The target is an SMI1/KNR4 family protein from Ottowia. Its binding site combines helical surface with a long loop, offering exposed hydrophobic side chains, backbone hydrogen-bonding groups and a cluster of arginines.

Target sequence: MTSPTLQSLIERLNQAPFILPNEQVIWAPRRATPEAIAQVENALGQPIAGALREFLLLRGGGGLKSLPLSGIDPLHPLARNRGSILGDTLHWRAHGMPGRYIAIQRDAADQAPLCLDAQGGSEPPVIRWASGQAQPVASGFIDFYAASLEPVFRQAGI

The starting design is an 86-residue minibinder: DDDDEELLEDLKENFRELFNAFLKRFADDFSDEERKLLEEAFDDFLEELEKAFDDRDDDDNFWFFAYYFSSKLQSFLRNFLPRIRR

Modelled complex:
């Protein structure tokens, strides 16, 4: 099988809530812009690269309700609310997370965020920061997202 | 206010995309009459969104509208399928 595109994953995901009654898809109200992403990059001191950048431009944030991803609101890119990339990342930096990591899902139990390793090159890997350690999750955002969505796609028969 | 109008249109576009994904999956199963009913129901959904947006409290943030109306749309469309297939 060839690797999926992010757009193809999103198109499949949008069908799931009409097949699976316990699933919901909730996209951010607005898509990020290159200018808004740049402001967040400057505030964090880290690049937002790879397929995560594409995801922010296509959808802004959100997604599957059981796996909502942090986003960037182009009208308030530096907002520090839960669910914003800046807010979630700064929260974890205040709790000891190294500055190289960018939070993309603030854990529901507030224990182990899912992050990009911004220093991992042009397609940054995904890690989970837990108990003072970076635990590898995926070699890149698309692989992470496809793997995370696979159980839902299997259940829905899509 | 210009930001608000733009946000409302972005929300409507996102919901149109979800509605179009539903149609892409299921439209071949509908009669012309059923399609008309579905389009009318979606128009009613958009009117409800606009009214709630215009009536919003200062406390409401735009993610709250995204959560609430996404859930309503998805529930509405799920329930529409059994009524059509009877």
């Amino acid at each position: 099988m060839t690797s999926p595109t992010l757009q193809s994953l999103i198109e499949r995901l949008n069908q799931a809530p009409f097949i699976l009654p316990n699933e919901q898809v909730i996209w951010a109200p607005r898509r990020a812009t290159p200018e808004a992403i740049a402001q967040v990059e400057n505030a964090l001191g880290q690049p937002i690269a790879g397929a995560l950048r594409e995801f922010l431009l296509l959808r802004g944030g959100g997604g599957l309700k059981s796996l909502p991803l942090s986003g960037i609101d182009p009208l308030h890119p530096l907002a520090r609310n839960r669910g914003s990339i800046l807010g979630d990342t700064l929260h974890w930096r205040a709790h000891g997370m190294p500055g190289r990591y960018i939070a993309i899902q603030r854990d529901a139990a507030d224990q182990a965020p899912l992050c990009l390793d911004a220093q991992g090159g042009s397609e940054p890997p995904v890690i989970r920061w837990a108990s003072g350690q970076a635990q590898p999750v995926a070699s890149g955002f698309i692989d992470f997202y496809a793997a995370s969505l696979e159980p839902v796609f299997r259940q829905a028969g899509i | 206010d210009d930001d608000d109008e733009e946000l409302l249109e972005d929300l409507k576009e996102n919901f149109r995309e979800l509605f179009n994904a539903f149609l892409k999956r299921f439209a071949d199963d509908f009669s012309d009459e059923e399609r008309k009913l579905l389009e009318e129901a979606f128009d009613d959904f958009l009117e409800e969104l606009e009214k709630a947006f215009d009536d919003r409290d200062d406390d409401d943030n735009f993610w709250f509208f995204a959560y609430y109306f996404s859930s309503k749309l998805q529930s509405f469309l799920r329930n529409f399928l059994p009524r059509i297939r009877r």

All structures and outcomes described here come from computation, and none has been measured experimentally.

The binder meets the target through helices 1 and 3. Acidic residues on helix 1 pair with target Arg30, Arg31 and Arg59, while both helices place hydrophobic side chains against target Phe18 and Pro29. Each variant is made from the template, the best design so far, and its changes are carried forward only if it becomes the new template.

The first variant combines E6K and L18R in helix 1. Binder Glu6 forms a salt bridge with target Arg30, and Leu18 rests against target Asn14. Against the target, the pair makes for a far worse predicted binder. No reliable bound arrangement emerges. Lysine may repel Arg30, and arginine may fit poorly in the leucine's place, but their effects cannot be separated.

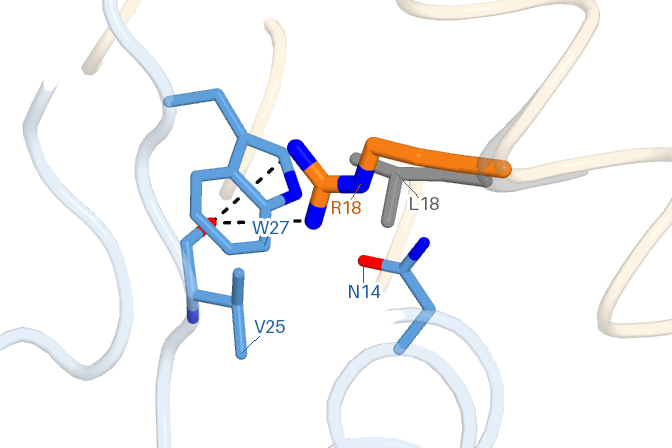
L18R beside target Asn14, Val25 and Trp27, with the old side chain gray, the new one orange and target residues blue. These views use one predicted model apiece and draw its polar contacts as dashes; the text follows the consensus of the predictions, so the two can differ.

R25V replaces a helix 1 arginine that lies against target Ile19. The prediction marks this as a better binder, and it becomes the template. Valine keeps the Ile19 contact and adds target Gln15, although binder Asn14 loses its hydrogen bond to target Arg31 and binder Trp63 loses contact with target Trp27. A compact nonpolar group seems to suit this patch better than a long, charged one.

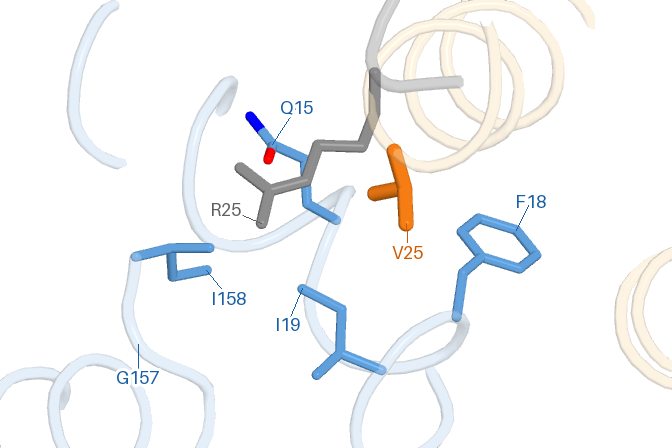
R25V with target Gln15, Phe18 and Ile19.

L11Y and F22V alter helix 1 residues that touch target Pro29 and Phe18, respectively. Compared with the template, the variant is computed to be far worse. It cannot be placed on the target with confidence. Tyrosine may crowd the proline, or valine may be too short to cover the phenylalanine.

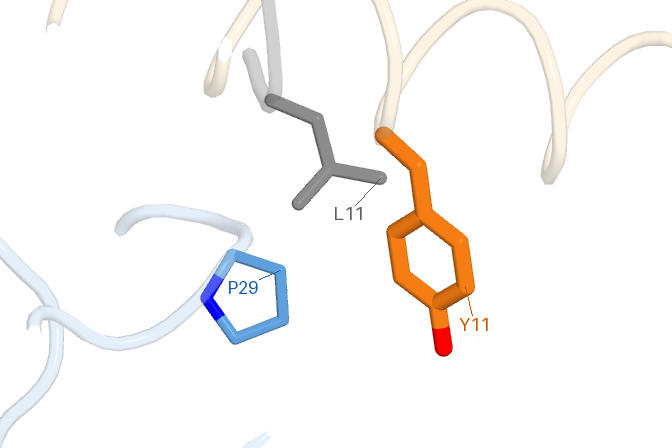
L11Y next to target Pro29.

F22L changes only binder Phe22, a partner of target Phe18. This makes for a worse predicted binder. Leucine still touches Phe18, and binder Arg78 gains a hydrogen bond to the backbone of target Pro21. The loss suggests that a broad aromatic ring fits Phe18 better than a branched aliphatic group does.

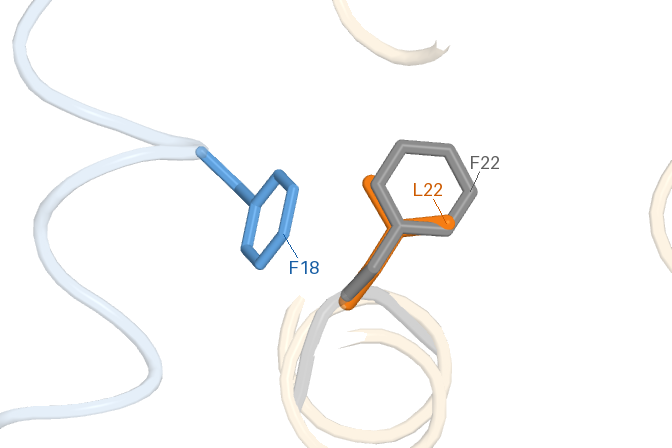
F22L next to target Phe18.

E17Y and Y67F span both contact helices. Binder Glu17 forms salt bridges with target Arg31 and Arg59, while Tyr67 lies on target Ile26. The variant is expected to bind much less well. Tyr17 touches Arg59 without any charge pairing, and Phe67 retains the Ile26 contact. The missing negative charge is the likelier cause, though neither change is tested alone.

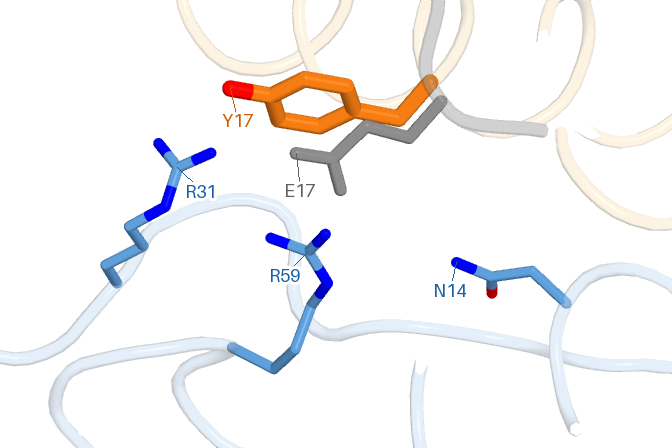
E17Y with target Asn14, Arg31 and Arg59.

V25E and F26R change neighbours in helix 1, where Val25 contacts target Gln15 and Ile19, and Phe26 contacts target Phe18. Relative to the template, predicted binding is far worse. The model finds no dependable complex, plausibly because charged groups are costly to strip of water against this largely nonpolar patch.

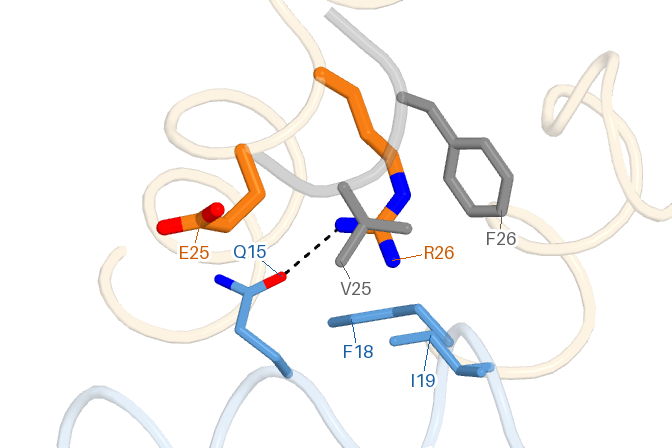
V25E and F26R with target Gln15, Phe18 and Ile19.

D10E lengthens a helix 1 acid that pairs with target Arg30, and L18K replaces the leucine touching target Asn14 and Val25. Together they make for a far worse binder in the calculation. The bound position is too uncertain to assign contacts. Both variants with a positive charge at position 18 fare badly, which suggests a need for a nonpolar residue, although each carries another change.

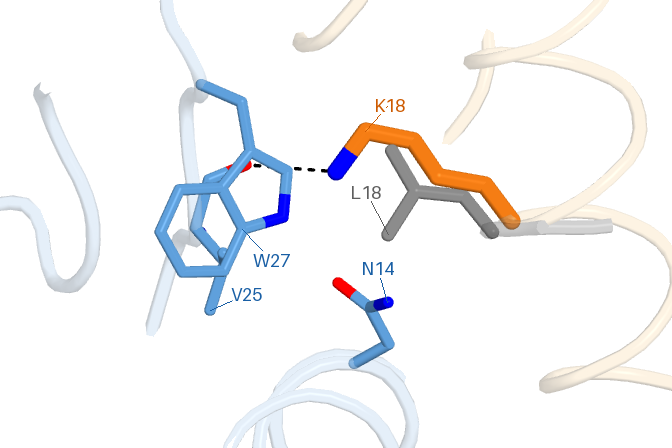
L18K among target Asn14, Val25 and Trp27.

D10L and K24R again alter helix 1. Binder Asp10 has its salt bridge to target Arg30, whereas Lys24 only grazes target Gln15. The prediction points to a worse binder. Leu10 lies against Arg30, and Arg24 remains as marginal as the lysine was. Loss of the charge pair is therefore the more plausible explanation.

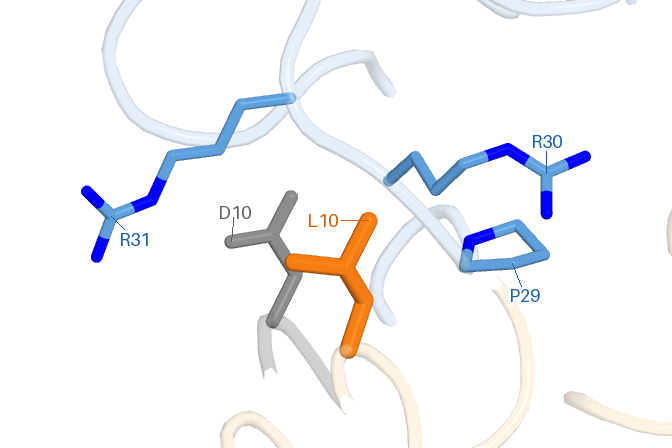
D10L with target Pro29, Arg30 and Arg31.

L11K and L77R replace a helix 1 leucine on target Pro29 and a helix 3 leucine on target Phe18. Set against the template, the computed result is far worse. No trustworthy complex is obtained. Each change brings a charge to a hydrophobic contact, so either could be responsible.

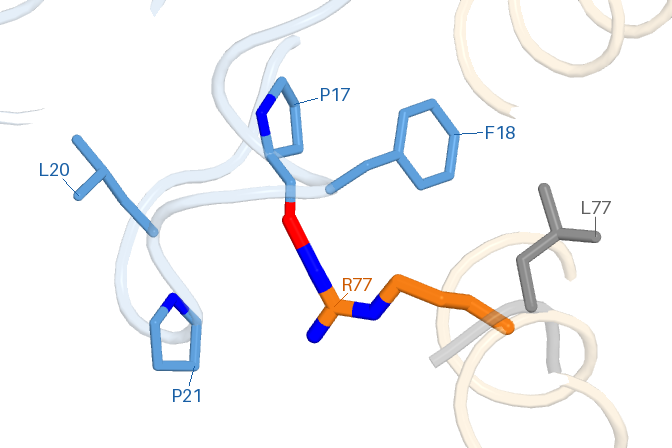
L77R with target Pro17, Phe18, Leu20 and Pro21.

L7M is paired with S70A. Leu7 in helix 1 touches target Pro29 and Arg30, and Ser70 in helix 3 touches target Ile26. The pair leaves predicted binding essentially unchanged, and the template stands. Both new residues keep those contacts. Elsewhere, binder Asp10 and Phe62 settle against target Arg30, while target Arg31 regains its hydrogen bond with binder Asn14 but loses a salt bridge with binder Glu13. These shifts may offset one another.

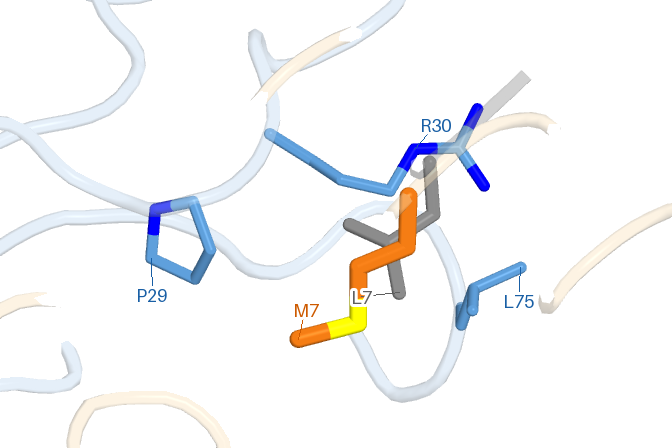
L7M with target Pro29, Arg30 and Leu75.

E17D shortens the acid that bridges target Arg31 and Arg59, and F30L changes a binder loop residue with no persistent target contact. The variant is predicted to be a far better binder and becomes the template. Asp17 pairs with Arg59 alone, while Arg31 gains a salt bridge from binder Asp10 and a hydrogen bond from binder Asn14. Binder Trp63 recovers its contact with target Trp27. The shorter acid may allow a better sharing of the arginines, but Leu30, still without a lasting target contact, could contribute through the binder's fold.

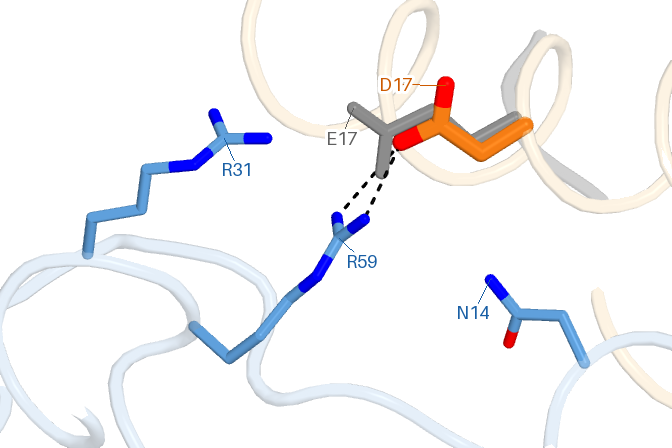
E17D with target Asn14, Arg31 and Arg59.

W63F and Q74M both lie in helix 3. Trp63 covers the target loop from Ile26 to Pro29. Gln74 touches target Pro17, Phe18, Gln24 and Val25, and hydrogen-bonds to the Val25 backbone. Compared with the template, modelled binding is far worse. Phe63 reaches only Pro29, and Met74 keeps only Pro17 and Phe18. Both the smaller ring and the missing amide probably cost something.

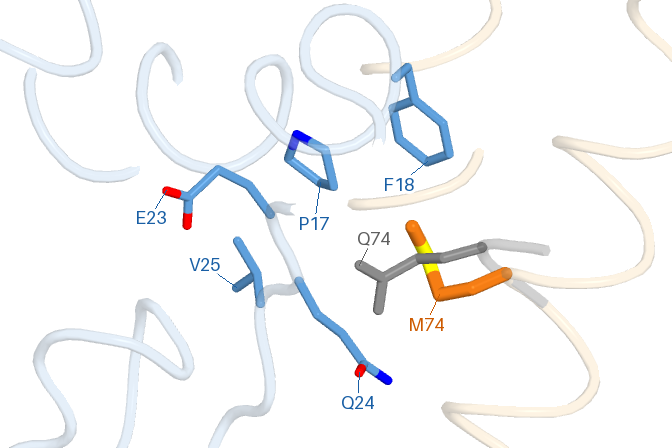
Q74M with target Pro17, Phe18, Gln24 and Val25.

A21S adds a hydroxyl to a helix 1 alanine that sits against target Asn14 and Gln15. The change makes for a worse predicted binder. Serine keeps both contacts, binder Trp63 exchanges target Trp27 for Gly62, and binder Ser70 gains target Ile26. The hydroxyl may be partly buried without a compensating hydrogen bond.

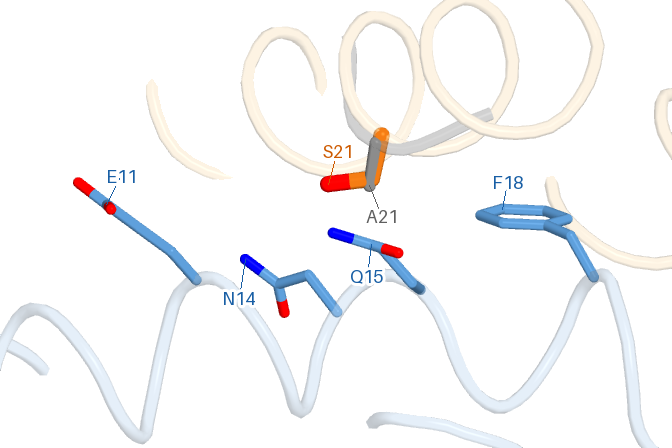
A21S with target Glu11, Asn14, Gln15 and Phe18.

E13Y and F26Q affect helix 1 residues that, in this template, only brush target Arg31 and Phe18, respectively. This is expected to be a worse binder. Tyr13 lightly touches target Arg31 and Arg59, and Gln26 makes no lasting contact. Binder Asp10 gains a hydrogen bond to the Arg31 backbone, while binder Asn14 loses its bond to that residue. Even peripheral positions may benefit from an acid near arginine or a ring near phenylalanine.

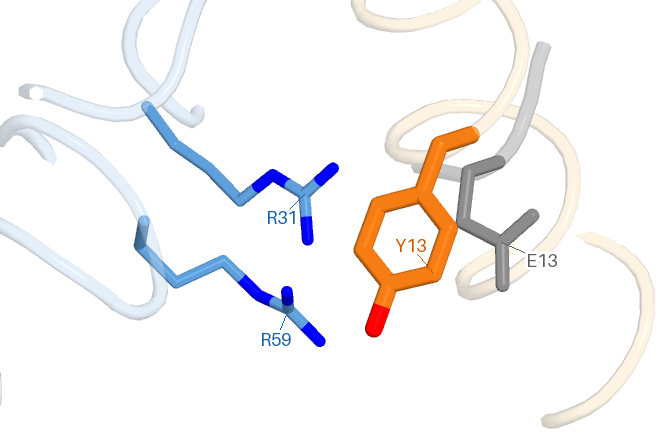
E13Y with target Arg31 and Arg59.

D1S changes the binder's first residue, which has no stable contact, and R78K replaces a helix 3 arginine that hydrogen-bonds to the backbones of target Pro17 and Glu23. The variant is computed to be about equivalent to the template and is not kept. Lysine retains the Glu23 bond and still touches Pro17, which apparently suffices.

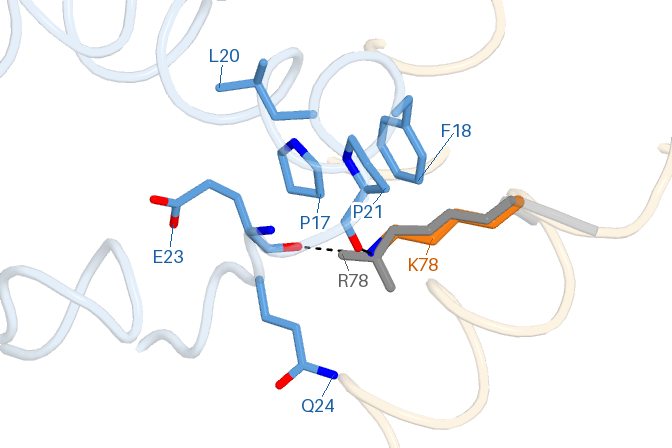
R78K with target Pro17, Pro21 and Glu23.

D10A and A21P replace the acid now paired with target Arg31 and the alanine against target Asn14 and Gln15. Together they make for a far worse predicted binder. No binding mode can be assigned reliably. Alanine cannot form the salt bridge, and proline, lacking a backbone amide hydrogen, may distort helix 1.

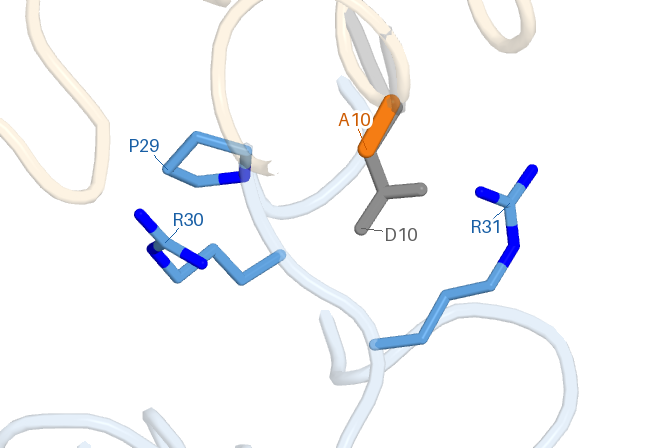
D10A, laid onto the earlier design's pose, with target Pro29, Arg30 and Arg31.

N14F is combined with S71T. Binder Asn14 in helix 1 hydrogen-bonds to target Arg31 and the backbone of target Ala28, while Ser71 in helix 3 scarcely reaches target Gln24. The prediction indicates a better binder, which becomes the template. Phe14 lies against target Trp27, Arg30, Arg31 and Arg59, and Thr71 hydrogen-bonds to Gln24. Binder Asp10 adds contact with Arg30 and a bond to the Arg31 backbone. Aromatic rings associate well with tryptophan and arginine, which may outweigh the lost hydrogen bonds, though threonine may share the credit.

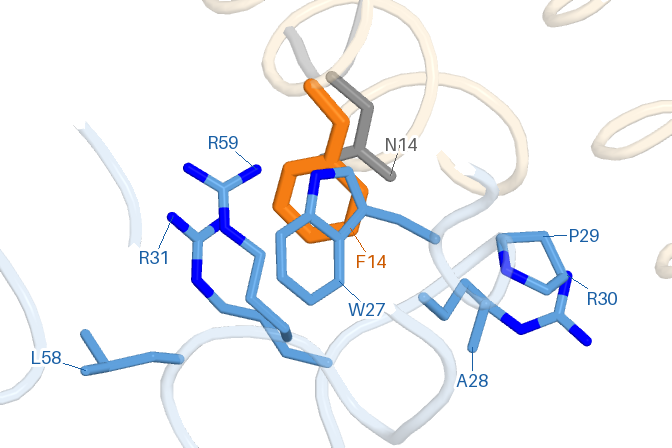
N14F with target Trp27, Ala28, Arg30, Arg31 and Arg59.

The best design overall carries N14F, E17D, R25V, F30L and S71T. Its interface is modelled with confidence, and it is predicted to bind far better than the starting design.

Final sequence: DDDDEELLEDLKEFFRDLFNAFLKVFADDLSDEERKLLEEAFDDFLEELEKAFDDRDDDDNFWFFAYYFSTKLQSFLRNFLPRIRR

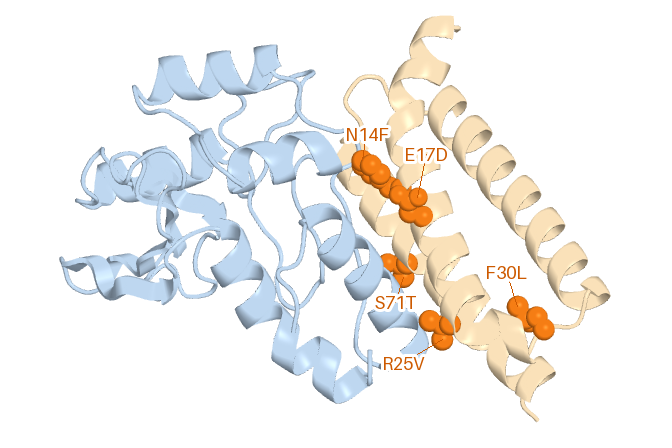
The final complex, with the target pale blue, the binder pale orange and side chains that differ from the start as orange spheres.

The predictions favor a binder that matches each part of the site with its own chemistry. Facing the target's arginines, they favor acids at binder positions 10 and 17 with an aromatic ring at 14, although Asp17 and Phe14 each arrive with a companion change. Along the target helix from Asn14 to Ile19, they favor nonpolar binder residues: Leu18, a small Ala21, an aromatic Phe22, a compact Val25 and Leu77. Along the target loop, binder Leu11 and the large Trp63 cover Pro29, while binder Thr71, Gln74 and Arg78 supply hydrogen bonds. Conservative changes at binder positions 7, 70 and 78 appear tolerated.

The predictions disfavor new charges at the hydrophobic contacts, loss of the acids facing the arginines, smaller side chains at binder positions 22 and 63, loss of the amide at 74, and serine or proline at 21. The evidence is most direct at positions 21, 22 and 25, where single changes isolate the effect.